# Refining an antibody Fv against a DUF2007 protein

The target is a DUF2007 domain-containing protein from Christensenella, possibly a single domain of it. The site spans an N-terminal strand, the turn after it, and the last helix with its tail.

Target: MIPCRRQEILKTPSVQKFSEVKNFLASKQILCDYSIDYRCHTGKCGEMRHLYVRDADYTRACEALRVILGAG

Starting Fv: VH: QVQLVQSGAEVKKPGASVKLSCKASGYTFTSYGIHWVRQAPGQSLEWLGWIEIKYEITQYSQKFQDRVTITRDTSARTSYMELSSLRSGDTAVYFCARAKDKSPPFLLDYWGKGTLVTVSS VL: DIQMTQSPDSLAVSLGERATINCKSSQSLLSGDDKKNYLAWYQQKPGQPPKVLIYWASTRESGVPDRFSASGSGTDFTLTISSLQAADVAVYYCHQFLLIRLTFGQGTKVEIK

In silico complex, binder last:
């Protein structure tokens, strides 16, 4: 129960990059959850995607993020 | 040569907001991330958040997530950090720093000179 | 979050003598993927931003004098200044960059005795 708490590891408006990161984490056996915020500001609307992992996986996920996000 | 040029000092009253800028030059802006880190007088460094420039991927400090927004304008090669609901404890020098893309990835290799934000009544 | 703890908080050393700063992390900084320790040491002088001295726990950044060396792995790390010079008076920080959420040690102020 307690080990199943989740922690946000990133957010992005890019659907493409979000999917790439999520799929990469899945390939590393890291269970992911997500949520989508819908925001409109000054006539511009967009989606912000939030990616979550279990607390127990946070360190592994951040290490994996370094691999897939190493260009930035 | 890599440079991060930060905006000038700000004096604000409690409850106001501040938006700081960090203009990058000397490298491909979209290939590197930017971290924002602050330092109150006589205190250690405190991380605020990070932005990956190309895809606008962000992560914020849990302590500041309700008050901080980090953005960028790729055409201006500039990152911005906005902190709202200012209080006296927010008086600090605010730095931007570039995260390396490799060898090692994510090392903060270049820092701006910092922007002093003073919050007083 | 990974907590970073430095010791001592301040250190007074005679010119030419050795200064030693210790850093502990609450979790291992050794990455399983590349077997590197994602620990860096920074030097900060008054009115200046931090400057990287050491990365990957022991690799000296270009232009950093040989008197700066560092060692350690996992959770325990050490920075050594073999022969302290006046220019080395500064605050030194250890810093982990294994996680996106960066954390820093509280700093060690090094002064001339």
């Amino acid at each position: 129960m307690i080990p199943c708490r989740r922690q946000e590891i990133l957010k992005t408006p890019s659907v493409q990059k979000f999917s790439e990161v999520k799929n990469f984490l899945a390939s590393k056996q890291i269970l992911c959850d997500y949520s989508i915020d819908y925001r409109c500001h000054t006539g511009k609307c967009g989606e912000m995607r939030h990616l979550y992992v279990r607390d127990a996986d946070y360190t592994r996920a951040c290490e994996a993020l370094r691999v897939i996000l190493g260009a930035g | 040569q890599v440079q991060l040029v930060q905006s000038g000092a700000e004096v604000k009253k409690p409850g106001a907001s501040v938006k700081l800028s960090c203009k990058a030059s000397g490298y491909t802006f979209t290939s590197y991330g930017i971290h924002w880190v602050r330092q109150a007088p006589g205190q250690s460094l405190e991380w605020l958040g990070w932005i990956e420039i190309k895809y606008e991927i962000t992560q914020y400090s849990q302590k500041f997530q309700d008050r901080v927004t980090i953005t960028r304008d790729t055409s201006a090669r500039t990152s911005y950090m906005e902190l709202s609901s200012l209080r006296s404890g927010d008086t600090a020098v605010y730095f931007c720093a570039r995260a390396k893309d490799k060898s090692p990835p994510f090392l903060l290799d270049y820092w701006g000179k910092g922007t002093l934000v003073t919050v007083s009544s | 979050d990974i907590q970073m703890t430095q010791s001592p908080d301040s250190l007074a050393v005679s010119l030419g003598e050795r200064a030693t700063i210790n850093c502990k992390s609450s979790q291992s900084l050794l990455s399983g993927d590349d077997k590197k320790n994602y620990l860096a040491w920074y030097q900060q002088k008054p009115g200046q931003p931090p400057k990287v001295l050491i990365y990957w726990a022991s690799t000296r950044e270009s232009g950093v004098p040989d008197r700066f060396s560092a060692s350690g792995s996992g959770t325990d790390f050490t920075l050594t200044i073999s022969s302290l010079q006046a220019a080395d008076v500064a605050v030194y920080y250890c810093h982990q960059f294994l996680l996106i959420r960066l954390t820093f040690g509280q700093g060690t102020k090094v002064e001339i005795k």

All structures and outcomes here are computed, and none has been tested experimentally. Binder residues are marked HC (heavy chain) or LC (light chain) and numbered sequentially along each chain; unmarked residues are the target's. Each round modifies the running best and is compared with it.

## Round 1

Introducing arginine in place of LC Leu99 decreases predicted affinity. In CDR-L3, the leucine rests against Thr59 and Cys62 on the target's last helix. Arginine hydrogen-bonds to Thr59 but leaves Cys62, suggesting that nonpolar packing is worth more here. The starting design is kept.

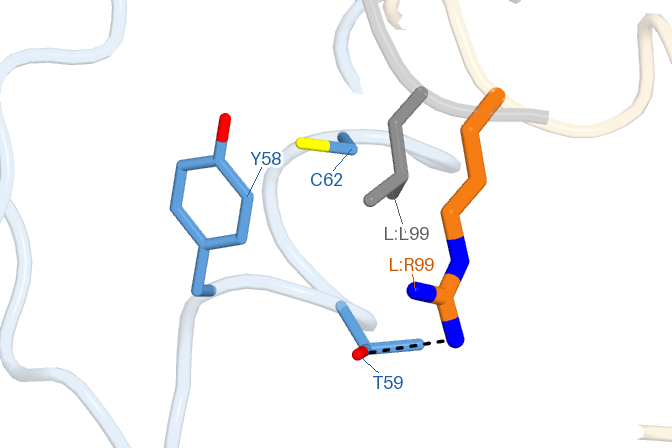
Arginine in place of LC Leu99 near Tyr58, Thr59 and Cys62, with the old side chain gray, the new one orange and target residues blue. Each close-up shows one of several predicted models, with close polar atoms joined by dashes; some don't hold up in repeat predictions, and the text doesn't count them.

## Round 2

With tryptophan in place of HC Thr58 and aspartate in place of LC Tyr38, the predicted hold loosens. The threonine pairs its backbone with Lys11, while the tyrosine packs against and hydrogen-bonds to Arg66. The variant cannot be placed reliably, so neither substitution can be singled out, and both are dropped.

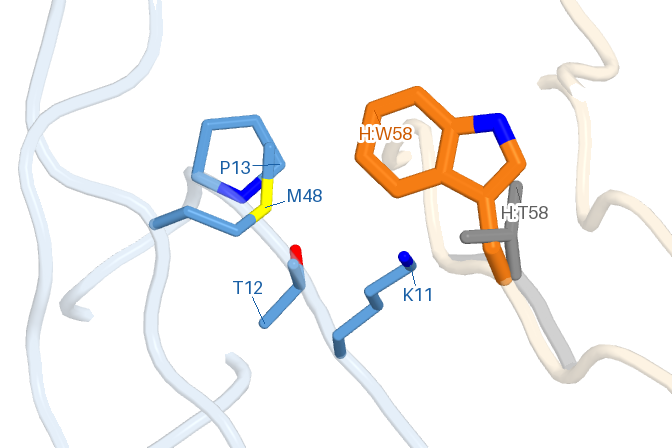
Tryptophan in place of HC Thr58, with Lys11, Thr12, Pro13 and Met48.

## Round 3

The predicted effect of tyrosine in place of LC Asp34 is much stronger binding. The CDR-L1 aspartate only grazes Arg66, whereas the ring lies against Glu63 and Val67. Covering this helix surface and removing a negative charge near Glu63 may both help. HC Pro105 and LC Phe97 also engage Arg66. This becomes the running best.

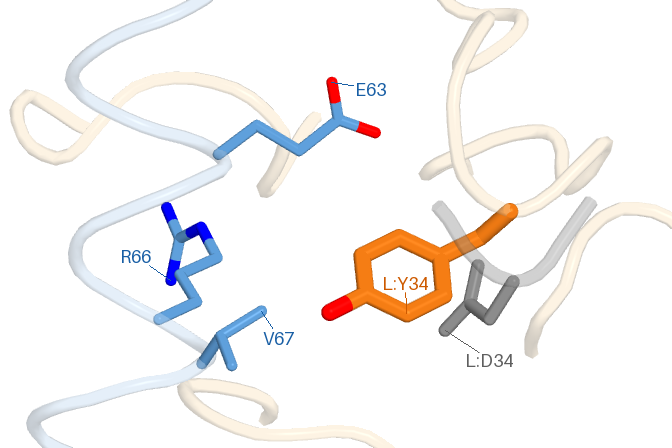
Tyrosine in place of LC Asp34, with Glu63, Arg66 and Val67.

## Round 4

With serine in place of LC Tyr38 and proline in place of LC Leu98, the modelled hold is far weaker. Proline retains the backbone hydrogen bond to Arg66 but gives up leucine's packing on Thr59. Serine, like the tyrosine at this stage, makes only glancing contact. Reduced helix coverage may explain the result, and the pair is discarded.

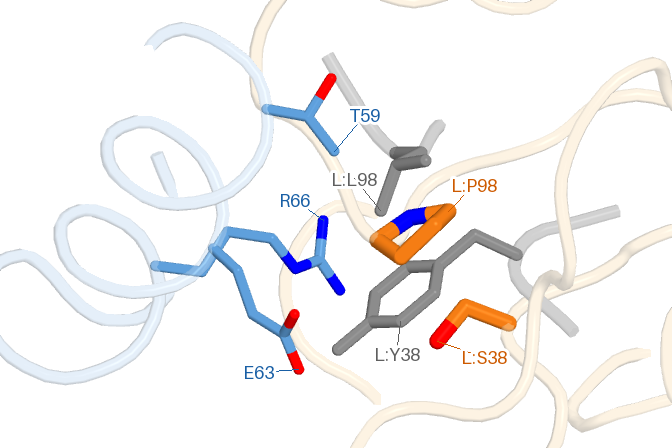
Serine in place of LC Tyr38 and proline in place of LC Leu98, with Thr59, Glu63 and Arg66.

## Round 5

Given proline in place of HC Lys100 and isoleucine in place of HC Asp101, the binder is predicted to bind about as before. In CDR-H3, proline loses lysine's faint contact with Ala71, and isoleucine trades aspartate's packing and backbone bond with Ala71 for packing on Leu69. Gains and losses apparently balance, and the running best stands.

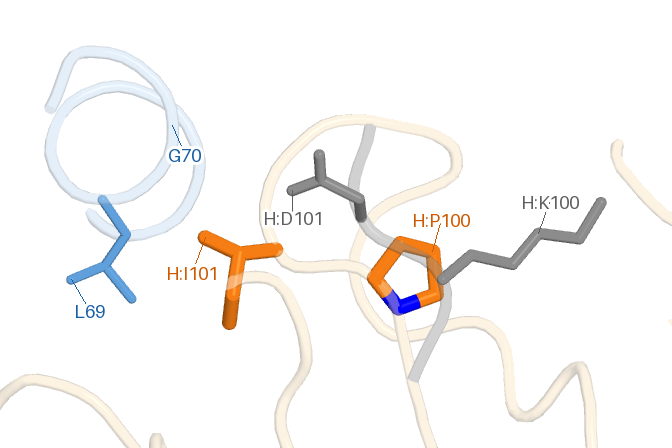
Proline in place of HC Lys100 and isoleucine in place of HC Asp101, with Leu69 and Gly70, the old binder overlaid on the new pose.

## Round 6

Introducing leucine in place of HC Tyr55 and tyrosine in place of HC Thr58 lowers predicted affinity. Leucine keeps Lys17 but loses the packing on Ser14 and the backbone bond to Thr12. HC Tyr58 preserves the backbone pairing and adds packing on Lys11 and Met48. The CDR-H2 losses may outweigh the gains; neither substitution is kept.

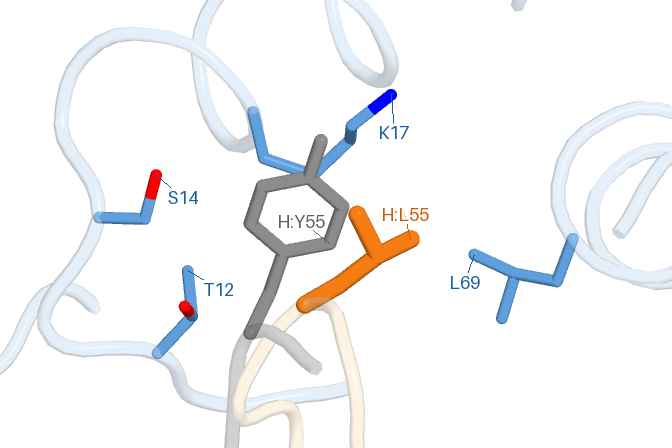
Leucine in place of HC Tyr55, with Thr12, Ser14, Lys17 and Leu69.

## Round 7

With glutamine in place of HC Thr58 and tyrosine in place of LC Phe97, the predicted hold tightens. Glutamine keeps the backbone pairing with Lys11 and also packs against it. Tyrosine preserves phenylalanine's backbone bond to Arg66. Elsewhere, HC Ile57 reaches Lys17 and Leu69, and HC Tyr32 meets Ala71. The credit cannot be divided, and both substitutions join the running best.

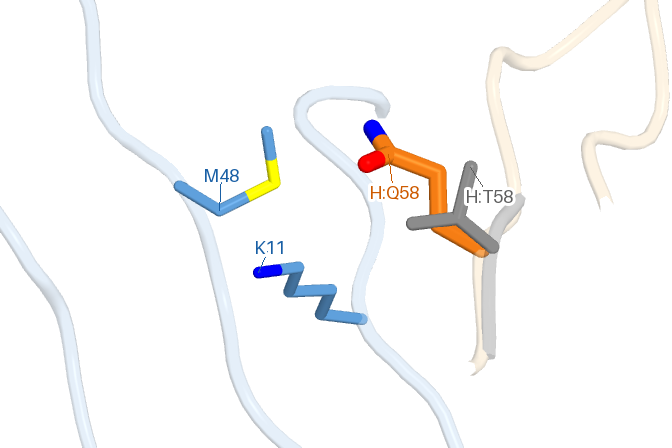
Glutamine in place of HC Thr58, with Lys11 and Met48.

## Round 8

The computed effect of aspartate in place of HC Gln58 is much weaker binding. A salt bridge to Lys11 replaces the backbone pairing and packing, and neighbouring HC Ile57 loses Thr12, Lys17 and Leu69. An exposed charge pair seems a poor exchange for a well-seated strand, and glutamine stays.

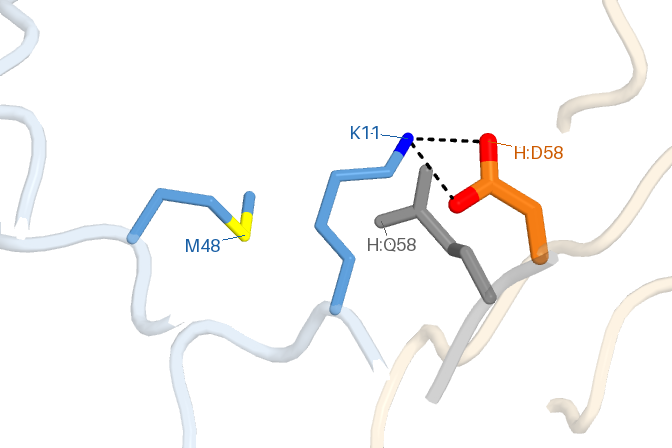
Aspartate in place of HC Gln58, with Lys11 and Met48.

## Round 9

With methionine in place of HC Ala99, the modelled hold is far weaker. Alanine fits against Ala71 in the target's tail, but methionine finds no stable contact. HC Tyr32 and HC Trp50 also lose their contacts with the tail, suggesting that the extra bulk displaces it. Alanine is retained.

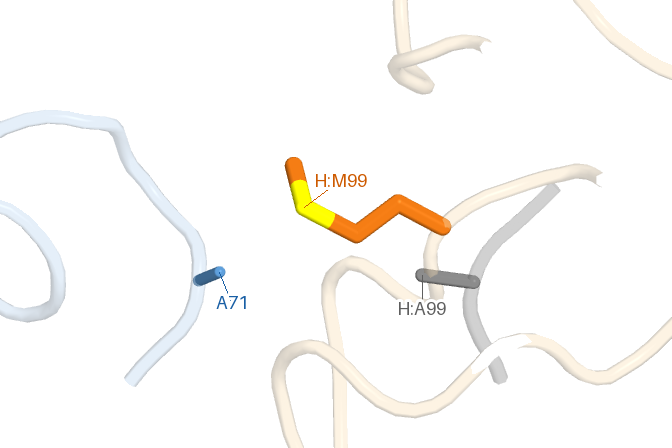
Methionine in place of HC Ala99, with Ala71.

## Round 10

Given glutamate in place of HC Lys100 and valine in place of LC Ile100, the binder is expected to bind less readily. Glutamate loses lysine's marginal contact with Ala71. Isoleucine spans Ile9, Cys62 and Leu69, while the shorter valine reaches only Cys62. Underfilling this hydrophobic patch is a plausible cause, though not isolated here. Both substitutions are dropped.

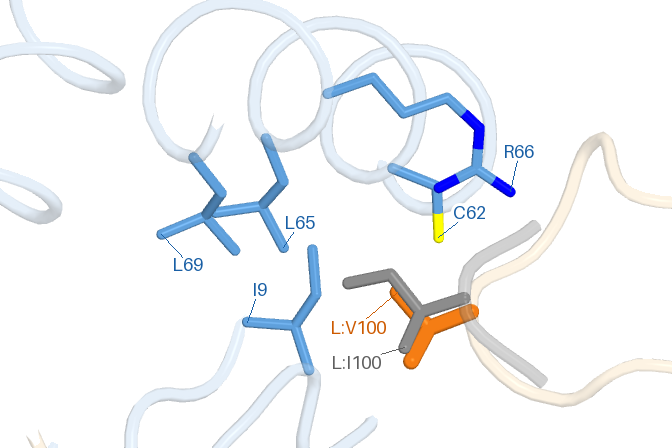
Valine in place of LC Ile100, with Ile9, Cys62, Leu65, Arg66 and Leu69.

## Round 11

Introducing aspartate in place of LC Ile100 sharply decreases predicted affinity. No dependable pose emerges, so the new contacts are unknown. Burying a carboxylate among Ile9, Cys62 and Leu69 would probably cost more in lost hydration than it could recover. Isoleucine remains.

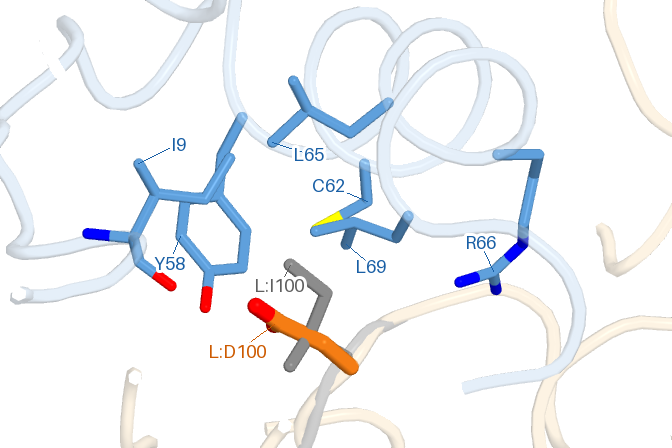
Aspartate in place of LC Ile100, overlaid on the earlier pose, with Ile9, Cys62, Leu65 and Leu69.

## Round 12

With serine in place of HC Ala99, the predicted hold loosens. Packing on Ala71 disappears, and HC Tyr32 and HC Trp50 again release the tail. Taken with methionine, this suggests that the position needs to be both small and nonpolar. The running best is unchanged.

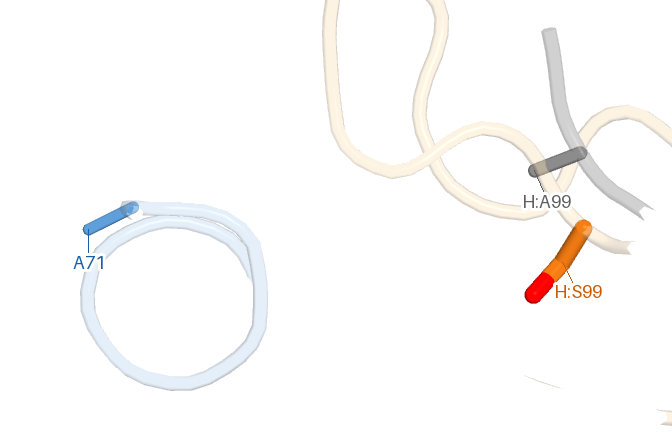
Serine in place of HC Ala99, with Ala71.

## Round 13

The predicted effect of arginine in place of HC Tyr55 is far weaker binding. Tyrosine lies against Ser14 and Lys17, with a backbone bond to Thr12. The variant's pose is uncertain, but losing the ring and placing a positive charge near Lys17 could both hurt. Tyrosine is kept.

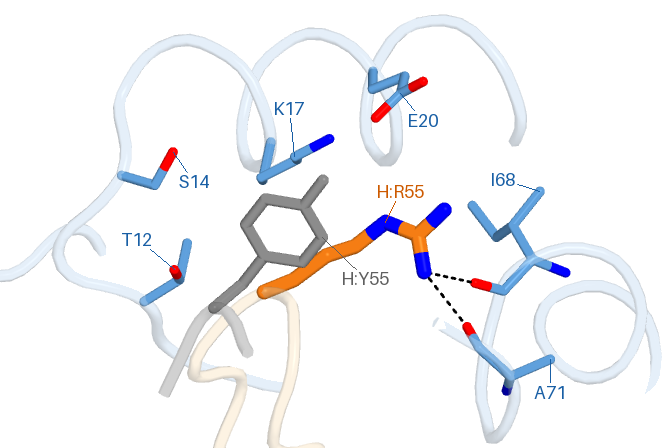
Arginine in place of HC Tyr55, with Thr12, Ser14, Lys17 and Glu20.

## Round 14

With tyrosine in place of LC Ser31, the modelled hold is much weaker. Serine's hydrogen bond to Glu63 gives way to packing on Thr59, Arg60 and Glu63, while LC Leu98 loses Glu63 and HC Phe106 loses Leu69. The ring may disturb the helix's fit despite touching more of it. Serine stays.

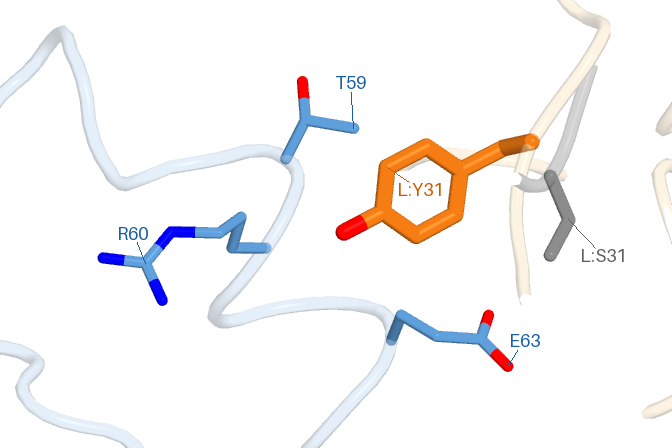
Tyrosine in place of LC Ser31, with Thr59, Arg60 and Glu63.

## Round 15

Given leucine in place of HC Tyr55 and glutamine in place of LC Tyr97, the binder is predicted to bind far less readily. HC Tyr55 normally meets the turn after the strand, and the LC Tyr97 backbone bonds to Arg66. With both rings gone, the model finds no trustworthy placement, leaving the cause unresolved. Neither substitution is retained.

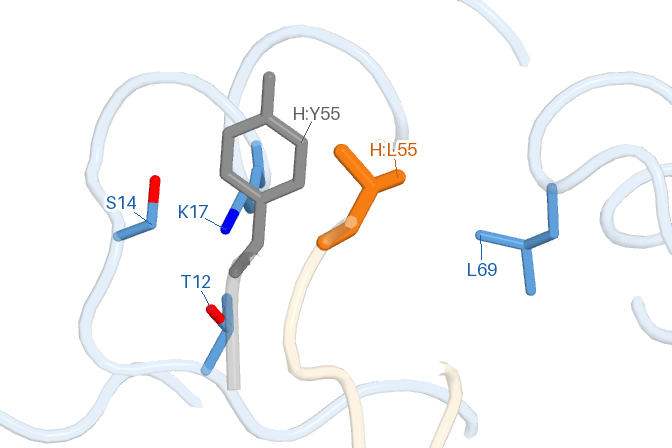
Leucine in place of HC Tyr55, with Thr12, Ser14, Lys17 and Leu69.

## Round 16

Introducing glutamine in place of HC Pro105 and methionine in place of LC Leu99 reduces predicted affinity. Methionine reproduces leucine's packing on Tyr58, Thr59 and Cys62. Glutamine abandons proline's contacts with Arg66 and Ala71 and only brushes Leu69 and Gly70. That loss is the likelier cause, though the pair does not prove it. Both are set aside.

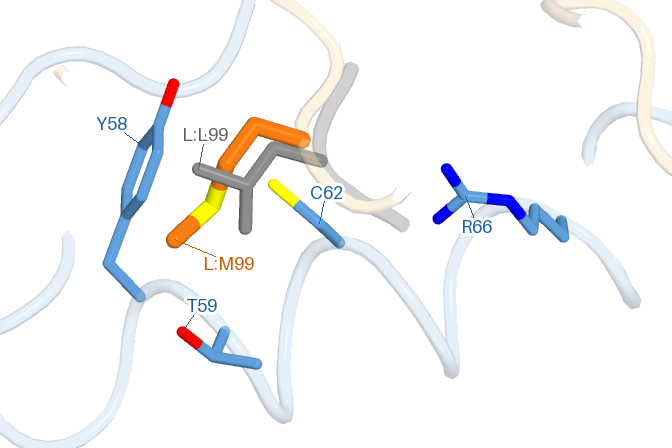
Methionine in place of LC Leu99, with Tyr58, Thr59, Cys62 and Arg66.

## Round 17

With lysine in place of HC Pro105, the predicted hold loosens. Lysine hydrogen-bonds to the backbones of Arg66 and Leu69, but proline's packing is lost, along with the tail contacts of HC Tyr32 and HC Trp50. A compact, rigid ring seems to suit this spot better than a long polar chain, and proline remains.

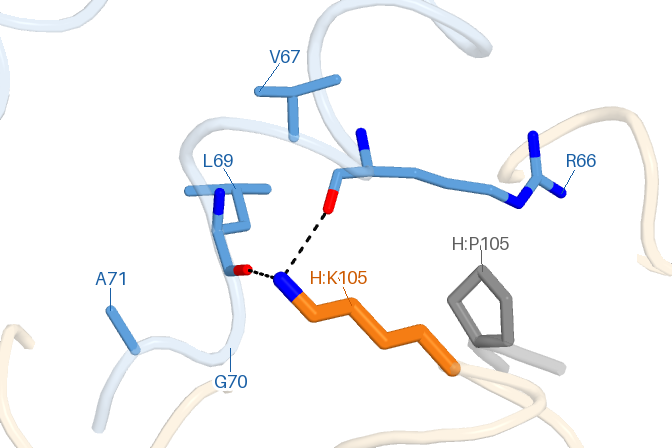
Lysine in place of HC Pro105, with Arg66, Leu69, Gly70 and Ala71.

## Round 18

The expected effect of asparagine in place of both HC Gly33 and LC Leu99 is much weaker binding. In CDR-H1, glycine's backbone bond to Gly72 gives way to a passing contact with Ala71, and HC Trp50 and HC Phe106 lose Gly72. LC Asn99 keeps Tyr58 but loses Thr59 and Cys62. Either substitution could be responsible, and neither is kept.

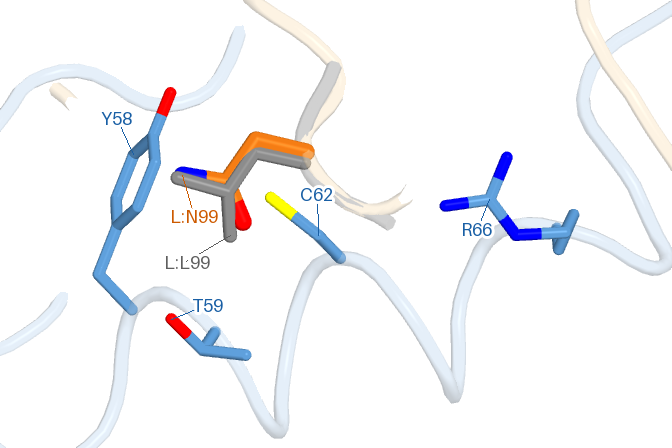
Asparagine in place of LC Leu99, with Tyr58, Thr59, Cys62 and Arg66.

## What the target wants

The best design overall comes from round 7 and carries LC Tyr34, HC Gln58 and LC Tyr97. Its interface is modelled with confidence, and it is predicted to bind far better than the start.

Final Fv: VH: QVQLVQSGAEVKKPGASVKLSCKASGYTFTSYGIHWVRQAPGQSLEWLGWIEIKYEIQQYSQKFQDRVTITRDTSARTSYMELSSLRSGDTAVYFCARAKDKSPPFLLDYWGKGTLVTVSS VL: DIQMTQSPDSLAVSLGERATINCKSSQSLLSGDYKKNYLAWYQQKPGQPPKVLIYWASTRESGVPDRFSASGSGTDFTLTISSLQAADVAVYYCHQYLLIRLTFGQGTKVEIK

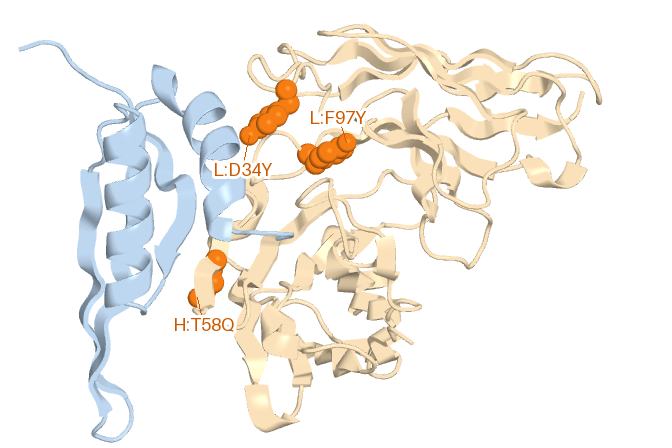
The final complex, with the target pale blue, the binder pale orange and side chains that differ from the start as orange spheres.

Along the strand and turn, the predictions favor tyrosine at HC 55, isoleucine packing at HC 57, and a residue at HC 58 that preserves backbone pairing with Lys11, as glutamine does.

On the helix, they favor hydrophobic side chains at LC 98 to 100, especially an isoleucine spanning Ile9, Cys62 and Leu69, with a small hydrogen-bonding serine at LC 31. Tyrosine at LC 34 gives the largest predicted gain, although its direct contacts do not persist in the final model, so the reason remains uncertain.

Around the tail, the favored arrangement is compact: HC Gly33, HC Ala99 and HC Pro105, flanked by the rings of HC Tyr32, HC Trp50 and HC Phe106. The predictions argue against extra bulk at HC 99 or LC 31, charge at HC 55 or LC 100, and trading established packing or backbone pairing for a new side-chain hydrogen bond or salt bridge.